# Nanobody design against a Pelagibacterium ribbon-helix-helix protein

The chemical problem at this site was to cover a largely nonpolar helical surface while also satisfying its polar border. The target, a ribbon-helix-helix domain-containing protein from an unclassified Pelagibacterium, presented a tryptophan among aliphatic side chains, with accessible backbone groups and an aspartate nearby.

Target sequence: MPTSEIADLLDGAAIDALAEPEFRVLSLKGERKGIRLEAIFWQALDQIAANLGVPRNTLVLWIISAAGHDRSNATSVLRSVIVAYLLDEFEHKKPRRRPLSAPVPAMTDPR

Starting nanobody (VHH): QVQLQESGGGLVQAGGSLRLSCAASGSTFDGDPMGWYRQAPGKEREQVAGIYVDGDISYADSVKGRFTISRDNDTVYLQMNSLKPEDTAVYYCAAIWLETGGGYILRRYWGQGTQVTVSS

Structure prediction before any mutation:
């Protein structure tokens, strides 16, 4: 059965939709920035923003600002942060470890 | 590492007010996204208010018009007015940090919490 599910996952039309570049203009306090990212990264950003309790546009513009000032780096930084966050989340879903982004309280001391 | 210290909790009668404070230390970025969360016994932690890099603010529907979040440098405040018994919870300060040395790690840090108890 893995072959039929793999064939579905490798459907070129589904892959093209996930890889479709989407250009969005983000505005914060009168500053406007145009960002081009593949659809799957916008979807991931929406989920990460919801998890962190931060508006998506605020999160994106804050990441770009915090990581550096070179415009040519912005999408590379965003993809890297997205993947690093998701890998960190995956690691913290393992049984009974000290999660870094997970529920509180005590991340180091139980008392 | 970012460390958060809450203060200002306590016991108050319904209709009363409290002001919570959260001092952040170890931060190197002005305007890091910060916020307040609460967790009542047996319930999941929920966001109460957030304050962001450009002064943008959000509130949970259950506290709109009664709670006010503000920031003064490295300290974030939550003014809580018209308190109700259902506001009883442990209140946590949180901050979001991006480590840029060695890998752009996005993390949320929590304070230890401060108890707010509203009696009827």
């Amino acid at each position: 059965m893995p072959t039929s599910e793999i064939a579905d996952l490798l459907d070129g039309a589904a892959i093209d939709a996930l890889a479709e570049p989407e250009f969005r203009v983000l505005s914060l306090k009168g500053e406007r920035k145009g960002i081009r990212l593949e659809a799957i990264f916008w979807q991931a950003l929406d989920q990460i923003a919801a998890n962190l309790g931060v508006p998506r546009n605020t999160l994106v513009l804050w990441i770009i600002s915090a990581a550096g000032h070179d415009r040519s780096n912005a999408t590379s930084v965003l993809r890297s942060v997205i993947v690093a966050y998701l890998l960190d989340e995956f690691e913290h879903k393992k049984p009974r470890r000290r999660p870094l982004s997970a529920p509180v309280p005590a991340m180091t001391d139980p008392r | 590492q970012v460390q958060l210290q809450e203060s200002g909790g306590g016991l108050v009668q319904a209709g009363g007010s409290l002001r919570l404070s959260c001092a952040a230390s170890g931060s190197t970025f002005d305007g890091d996204p910060m916020g307040w969360y609460r967790q009542a016994p047996g319930k999941e932690r929920e966001q109460v208010a957030g304050i962001y890099v450009d002064g943008d603010i959000s509130y949970a529907d259950s506290v709109k018009g009664r709670f006010t979040i503000s920031r003064d440098n490295d300290t974030v405040y939550l003014q809580m007015n018209s308190l109700k018994p259902e506001d009883t919870a442990v209140y946590y300060c949180a901050a979001i940090w991006l480590e840029t040395g060695g890998g752009y790690i996005l993390r949320r840090y929590w304070g230890q919490g401060t108890q707010v108890t509203v009696s009827s």

All structures and outcomes here were computed, with each verdict resting on a predicted interface's score rather than an experiment. Residue numbers run sequentially along each chain and follow no antibody scheme.

In the starting model, the binder's CDR3 laid Ile96, Leu98, Tyr104 and Leu106 across a patch including target Leu52, Trp62 and Val81. Binder Tyr37, Gln47, Tyr52 and Arg108 hydrogen-bonded to the target backbone from Asn51 to Gly53, and binder Arg107 formed a salt bridge with target Asp88. Each candidate was built on, and compared with, the best design so far, called the parent.

(1) The candidate p.Ile96Val + p.Ile105Leu was predicted to boost binding and became the parent. In CDR3, the shorter Val96 still touched target Leu52 and Trp62 but released target Val54, which binder Pro33 picked up. Binder Ile105 had only grazed target Ala84, whereas Leu105 rested against both Ala84 and Asp88. Moving the branch point farther from the backbone may have improved the fit, although neither edit was tested alone.

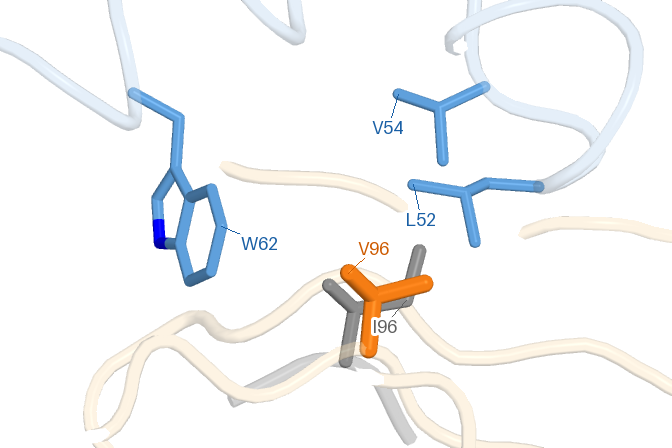
The p.Ile96Val edit, with the old side chain in gray, the new one in orange, and target Leu52, Val54 and Trp62 in blue. Here and below, any dashes link polar atoms that lie close in one sampled model; the text follows the consensus of the predictions, so the two can differ.

(2) With p.Val53Ser + p.Ser58Arg, the candidate was superior by the score, and both CDR2 edits were carried forward. Binder Val53 had leaned on target Trp62, while Ser53 merely brushed it and target Thr58. Binder position 58, previously without a steady partner, now reached target Pro55. Arginine's long side chain can supply packing as well as charge, which perhaps outweighed the contact given up.

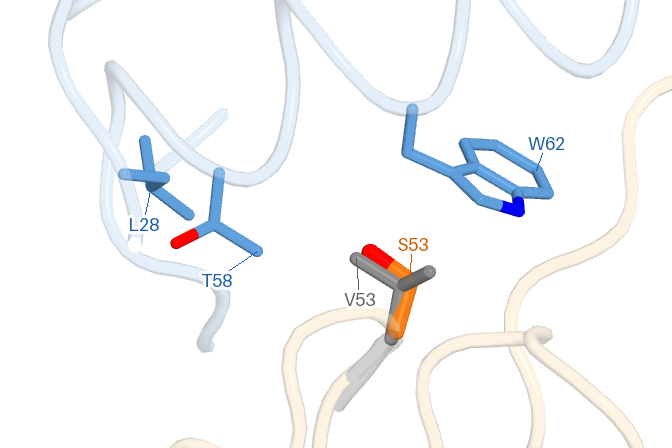
The p.Val53Ser edit beside target Leu28, Thr58 and Trp62.

(3) The pair p.Pro33Ala + p.Arg108Thr was predicted to diminish binding greatly and was discarded. In the parent, binder Pro33 touched target Val54 and Trp62, while binder Arg108 lay against target Leu52 and hydrogen-bonded to the backbone of target Asn51. The candidate could not be placed reliably, so its contacts were unknown. Losing proline's rigidity or arginine's reach could have been responsible.

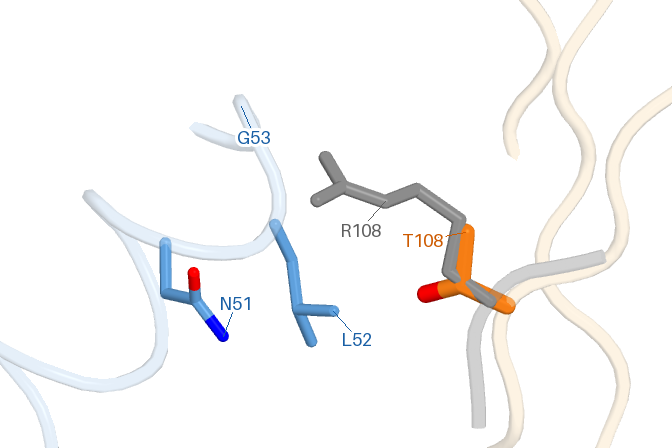
The p.Arg108Thr edit laid onto the parent's pose, near target Asn51, Leu52 and Gly53.

(4) Combining p.Asp32Asn + p.Ile57Thr was predicted to boost binding, and this candidate became the parent. In CDR1, Asp32 had scarcely met target Trp62, but Asn32 settled against it, plausibly because a neutral amide is easier to place beside an aromatic ring than a strongly hydrated carboxylate. Binder position 57 had no steady contact before or after. Framework Arg45 and Trp110 also gained packing with target Pro110, so the benefit had several possible sources.

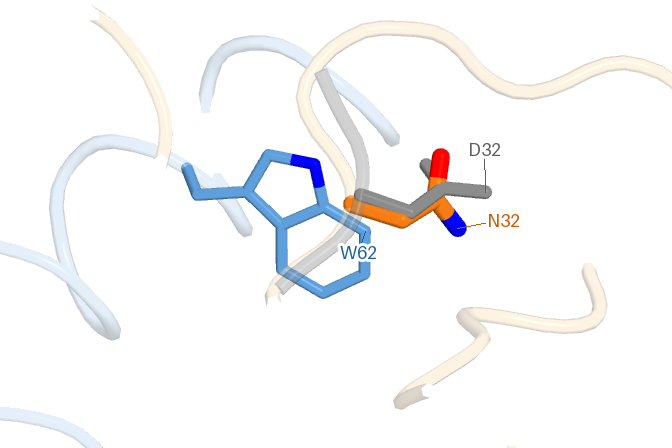
The p.Asp32Asn edit beside target Trp62, with the old binder laid onto the new pose.

(5) The candidate p.Pro33Ser + p.Tyr104Lys was far inferior by the score, leaving the parent in place. Binder Tyr104 had covered target Ala67, Val77 and Val81, and binder Pro33 had met target Val54 and Trp62. No trustworthy arrangement emerged for the new complex. Both edits put polar groups where the parent faced nonpolar surface, a likely mismatch at either position.

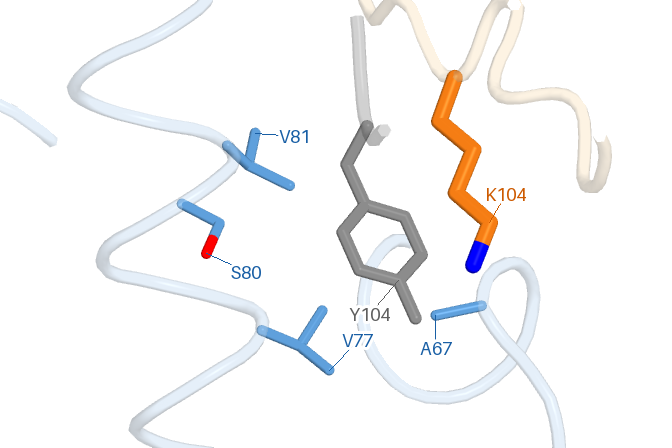
The p.Tyr104Lys edit laid onto the parent's pose, near target Ala67, Val77, Ser80 and Val81.

(6) Together, p.Tyr104Arg + p.Arg107Ile were predicted to diminish binding sharply and were dropped. Binder Arg104 left the tyrosine's nonpolar patch and took over the salt bridge to target Asp88, while Ile107 found no lasting partner. The nanobody shifted, losing contacts that included the hydrogen bond from its Tyr37 to the target Leu52 backbone. Relocating the charge pair apparently could not replace the original arrangement.

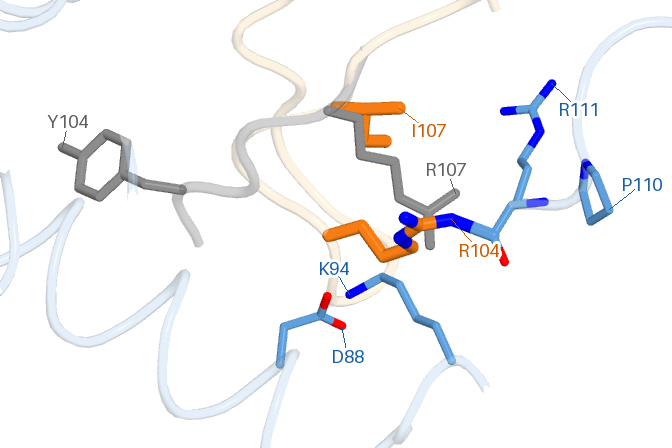
The p.Tyr104Arg + p.Arg107Ile edits near target Asp88, Lys94, Pro110 and Arg111, with the old binder laid onto the new pose.

(7) By the score, p.Leu98Ile + p.Arg107Phe was far inferior to the parent. Binder Leu98 had spanned target Trp62, Ala66, Ala67 and Val81, but Ile98 kept only Trp62. Leucine and isoleucine are isomers, so that difference pointed to shape rather than hydrophobicity. Binder Phe107 also gave up the salt bridge to target Asp88 without gaining a steady contact, and either loss could have mattered.

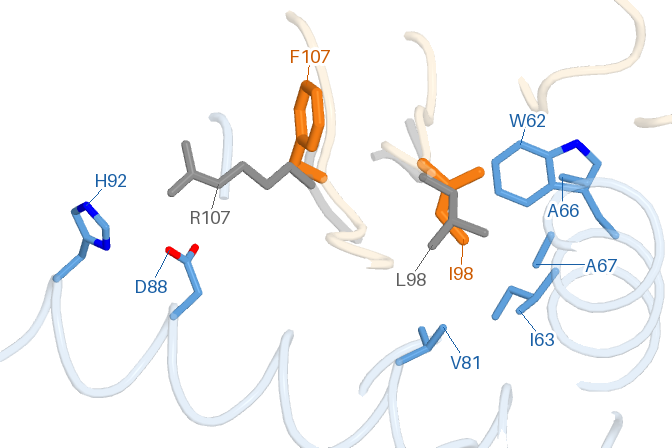
The p.Leu98Ile + p.Arg107Phe edits among target residues including Trp62, Ala66, Val81 and Asp88.

(8) Introducing p.Asp54Tyr + p.Tyr104Arg was predicted to diminish binding greatly. Binder Tyr54 kept the aspartate's contact with target Lys29, added a backbone hydrogen bond to it and reached target Leu28. Binder Arg104, however, made no consistent contact. The CDR2 gains seemed too small to offset the loss of tyrosine from target Ala67, Val77 and Val81, and neither edit was kept.

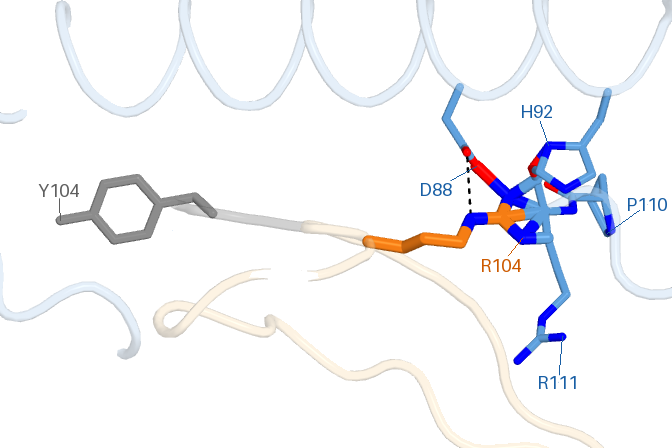
The p.Tyr104Arg edit with target Asp88, His92, Pro110 and Arg111, the old binder laid onto the new pose.

(9) The candidate carrying p.Pro33Tyr + p.Tyr104Thr was far inferior by the score and was set aside. Its position on the target was too uncertain to interpret. Judging from the parent, tyrosine at binder position 33 may have crowded target Val54 and Trp62, while threonine at 104 was probably too short to span target Ala67, Val77 and Val81.

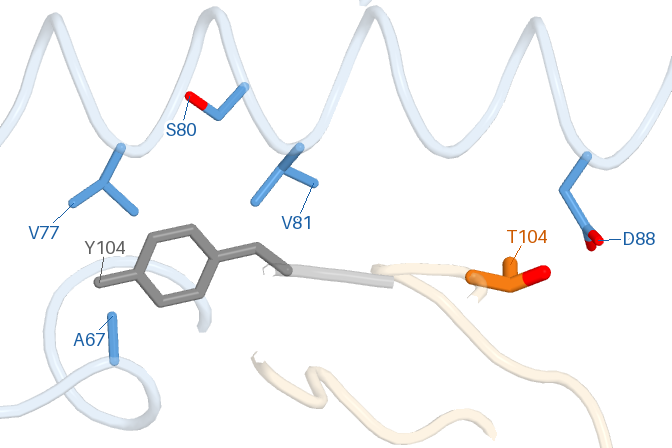
The p.Tyr104Thr edit laid onto the parent's pose, near target Ala67, Val77, Ser80, Val81 and Asp88.

(10) The edits p.Leu106Phe + p.Arg107Tyr were predicted to diminish binding severely, so the parent stood. Binder Leu106 had nestled among target Leu52, Trp62, Ile63, Val81 and Tyr85, where a larger, flat ring might not fit. Tyrosine at binder position 107 lacked the charge to pair with target Asp88. Both explanations remained inferences, since the candidate yielded no dependable pose.

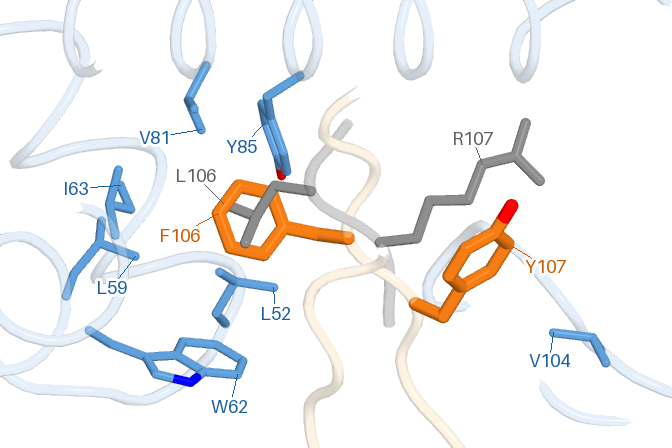
The p.Leu106Phe + p.Arg107Tyr edits with target residues including Leu52, Trp62, Ile63, Val81 and Tyr85.

(11) With p.Asp30Tyr + p.Tyr52Asp, the candidate was inferior by the score and was not retained. Binder position 30 lost its backbone hydrogen bond with target Trp62. Binder Tyr52 had hydrogen-bonded to the target Gly53 backbone while lying along target Val54, Pro55 and Thr58; Asp52 touched and hydrogen-bonded to Thr58 alone. The new polar contact was probably a poor exchange for the ring's broad coverage.

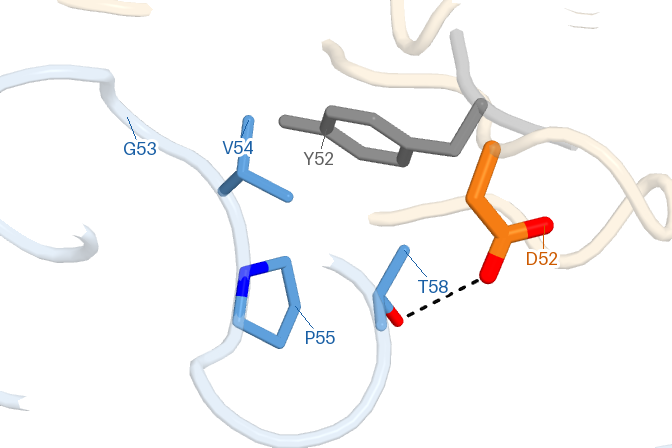
The p.Tyr52Asp edit beside target Gly53, Val54, Pro55 and Thr58.

(12) The combination p.Leu98Pro + p.Leu106Phe was far inferior by the score. Both binder leucines had pressed against target Trp62 and Val81 in the parent, and without them no reliable complex was obtained. Proline restricts the backbone and removes an amide hydrogen, so it may have distorted CDR3, while phenylalanine may again have been too bulky.

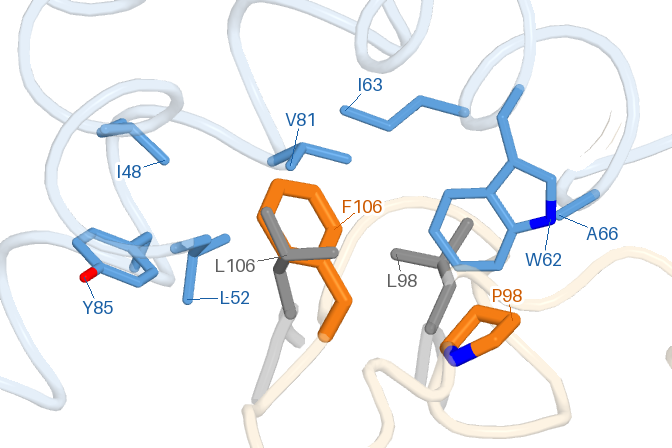
The p.Leu98Pro + p.Leu106Phe edits laid onto the parent's pose, near target residues including Leu52, Trp62, Ala66 and Val81.

(13) The candidate p.Ser53Thr + p.Val96Gln was predicted to diminish binding greatly. Binder Thr53 traded the serine's faint contact with target Thr58 for packing against target Leu28. Binder Gln96 still met target Leu52 and Trp62, but binder Leu106 lost target Val81. A longer, polar side chain at 96 may have been costly to bury and disturbed nearby packing, even with its own partners unchanged.

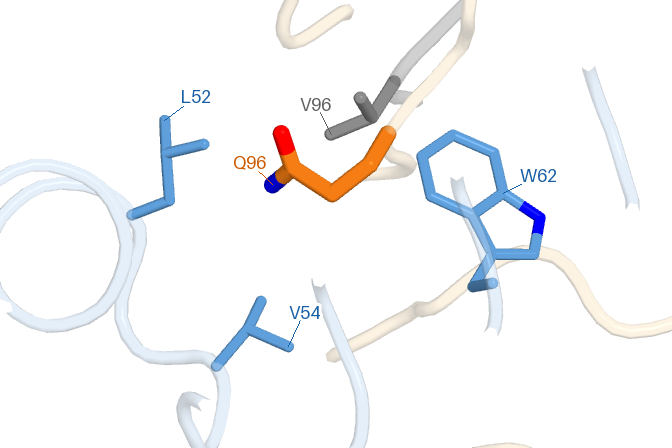
The p.Val96Gln edit beside target Leu52, Val54 and Trp62.

(14) Pairing p.Val96Ile + p.Arg108Gln gave a candidate inferior by the score. The restored binder isoleucine touched target Leu52 and Trp62, as valine had. Binder Gln108 stayed against target Leu52, but its hydrogen bond moved from the backbone of target Asn51 to that of Leu52. Binder Asn32 lost target Trp62, the framework lost target Pro110, and binder Arg107 came up against target Arg111. That meeting of positive charges may have added to the cost.

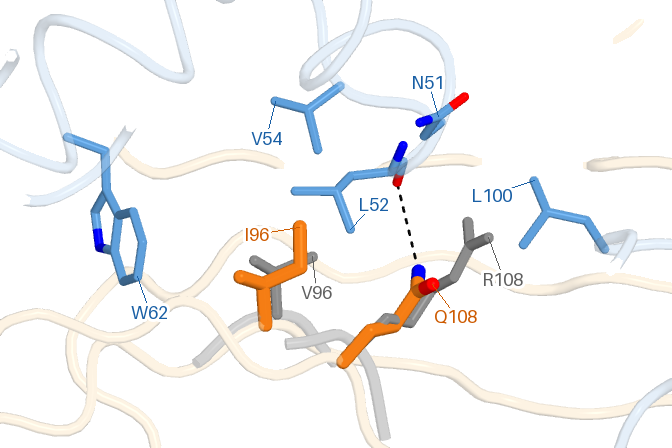
The p.Val96Ile + p.Arg108Gln edits near target Asn51, Leu52, Val54 and Trp62, with the old binder laid onto the new pose.

(15) The edits p.Asn32Leu + p.Tyr104Trp were predicted to diminish binding sharply and were rejected. Binder Leu32 remained against target Trp62, and binder Trp104 kept target Ala67 and Val81 while missing Val77. The framework contacts with target Pro110 also disappeared. These modest changes did not fully explain so large a drop, though they showed that making both residues more hydrophobic was no guarantee of a better score.

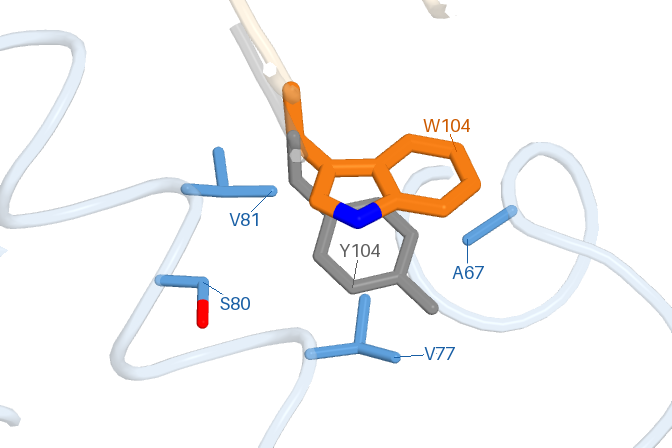
The p.Tyr104Trp edit beside target Ala67, Val77, Ser80 and Val81.

(16) By the score, p.Asp54Glu + p.Leu98Asn was far inferior. Binder Glu54 only skimmed target Lys29, against which aspartate had packed, and binder Asn98 retained just a trace of contact with target Trp62. The nanobody moved, losing its Tyr37 hydrogen bond and its Leu105 contact with target Ala84, among others. Asparagine roughly resembles leucine in outline, but its amide was probably ill suited to this nonpolar patch.

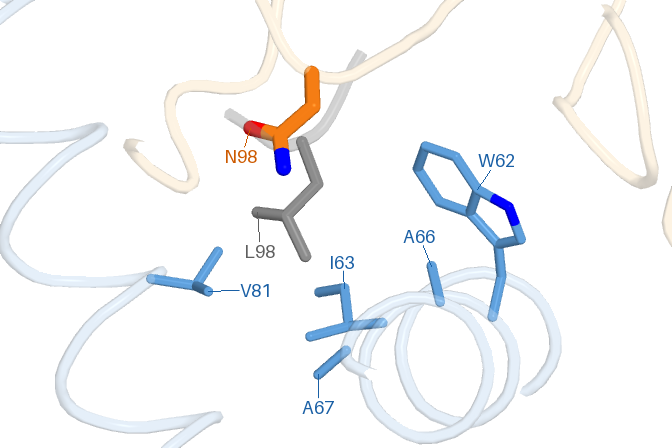
The p.Leu98Asn edit with target Trp62, Ile63, Ala66, Ala67 and Val81.

(17) Introducing p.Leu105Phe + p.Arg108Phe was predicted to diminish binding severely, and the parent was kept. Binder Phe105 held target Ala84 but lost Asp88. Binder Phe108 still lay on target Leu52, without arginine's hydrogen bond to the target Asn51 backbone. The pose changed, with binder Trp110 moving from target Pro110 to Pro105. Packing alone may have been insufficient at 108, although extra bulk at 105 was also a possible cause.

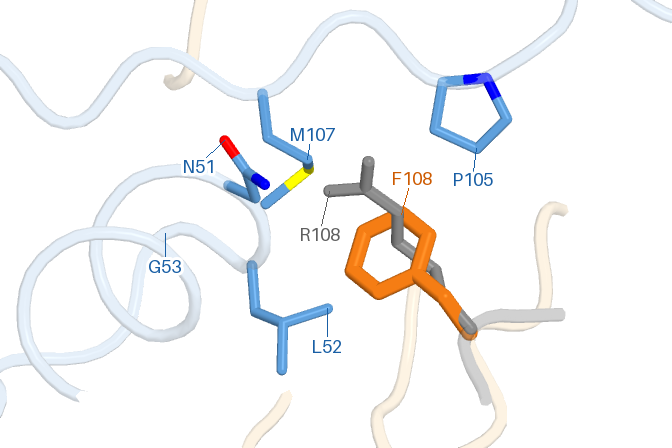
The p.Arg108Phe edit with target Asn51, Leu52, Gly53, Pro105 and Met107.

(18) The candidate p.Tyr52Asp + p.Arg107Gln was far inferior by the score. Binder Asp52 retained only packing with target Thr58, and neutral Gln107 lost the salt bridge to target Asp88. The nanobody shifted and its framework left target Pro110. The drop exceeded that of candidate 11, which shared p.Tyr52Asp, suggesting a role for the salt bridge without isolating it.

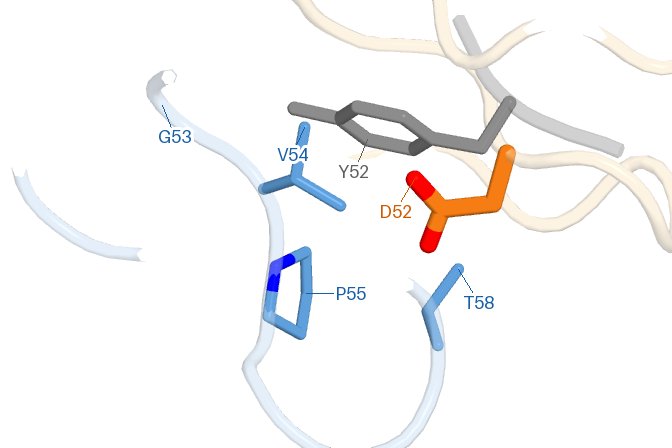
The p.Tyr52Asp edit near target Gly53, Val54, Pro55 and Thr58.

(19) Together, p.Asn32Gln + p.Leu98Gly were predicted to diminish binding greatly and were not adopted. Binder Gln32 preserved the contact with target Trp62, but binder Gly98 hardly reached that residue and lost target Ala66, Ala67 and Val81. Binder Tyr37 and Tyr52 also lost their hydrogen bonds to the target backbone. Removing the leucine side chain may have left a gap and loosened CDR3, with effects spreading across the interface.

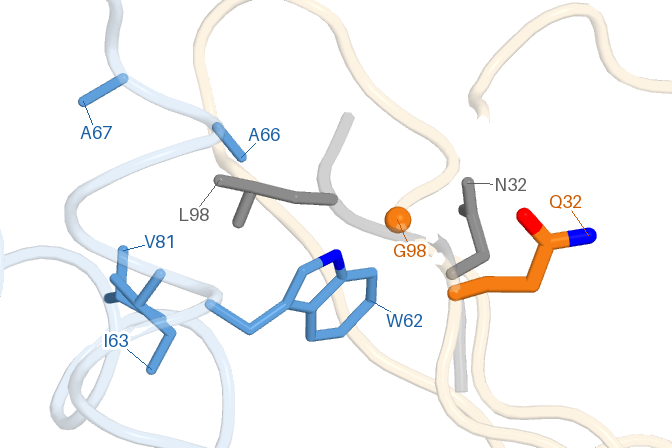
The p.Asn32Gln + p.Leu98Gly edits with target Trp62, Ile63, Ala66, Ala67 and Val81.

The best design overall was candidate 4, carrying p.Asp32Asn + p.Val53Ser + p.Ile57Thr + p.Ser58Arg + p.Ile96Val + p.Ile105Leu. It was far superior to the start by the score, and its interface was predicted with moderate confidence.

Final nanobody: QVQLQESGGGLVQAGGSLRLSCAASGSTFDGNPMGWYRQAPGKEREQVAGIYSDGDTRYADSVKGRFTISRDNDTVYLQMNSLKPEDTAVYYCAAVWLETGGGYLLRRYWGQGTQVTVSS

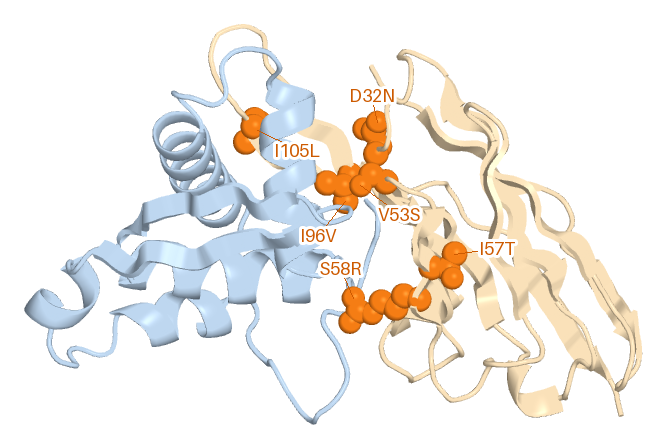
The whole final complex, with the target in pale blue, the binder in pale orange and side chains that differ from the start as orange spheres.

For this target, the predictions favored a closely fitted nonpolar core over target Leu52, Trp62 and Val81. On the binder, that meant leucines at 98 and 106, tyrosine at 104, proline at 33 and a small aliphatic residue at 96, supported by leucine at 105 and neutral asparagine at 32. Around the core, they favored hydrogen bonds from binder Tyr37, Gln47, Tyr52 and Arg108 to the target backbone at Asn51 to Gly53, and a positive Arg107 facing target Asp88.

Because edits always came in pairs, these preferences were inferred from patterns, and binder Tyr37 and Gln47 were never varied. The predictions argued against polar replacements in the core, removing the charge at 107 and shortening the side chains at 52 or 108. They also disfavored candidates with seemingly mild changes of shape, such as isoleucine at 98, tryptophan at 104 or phenylalanine at 106.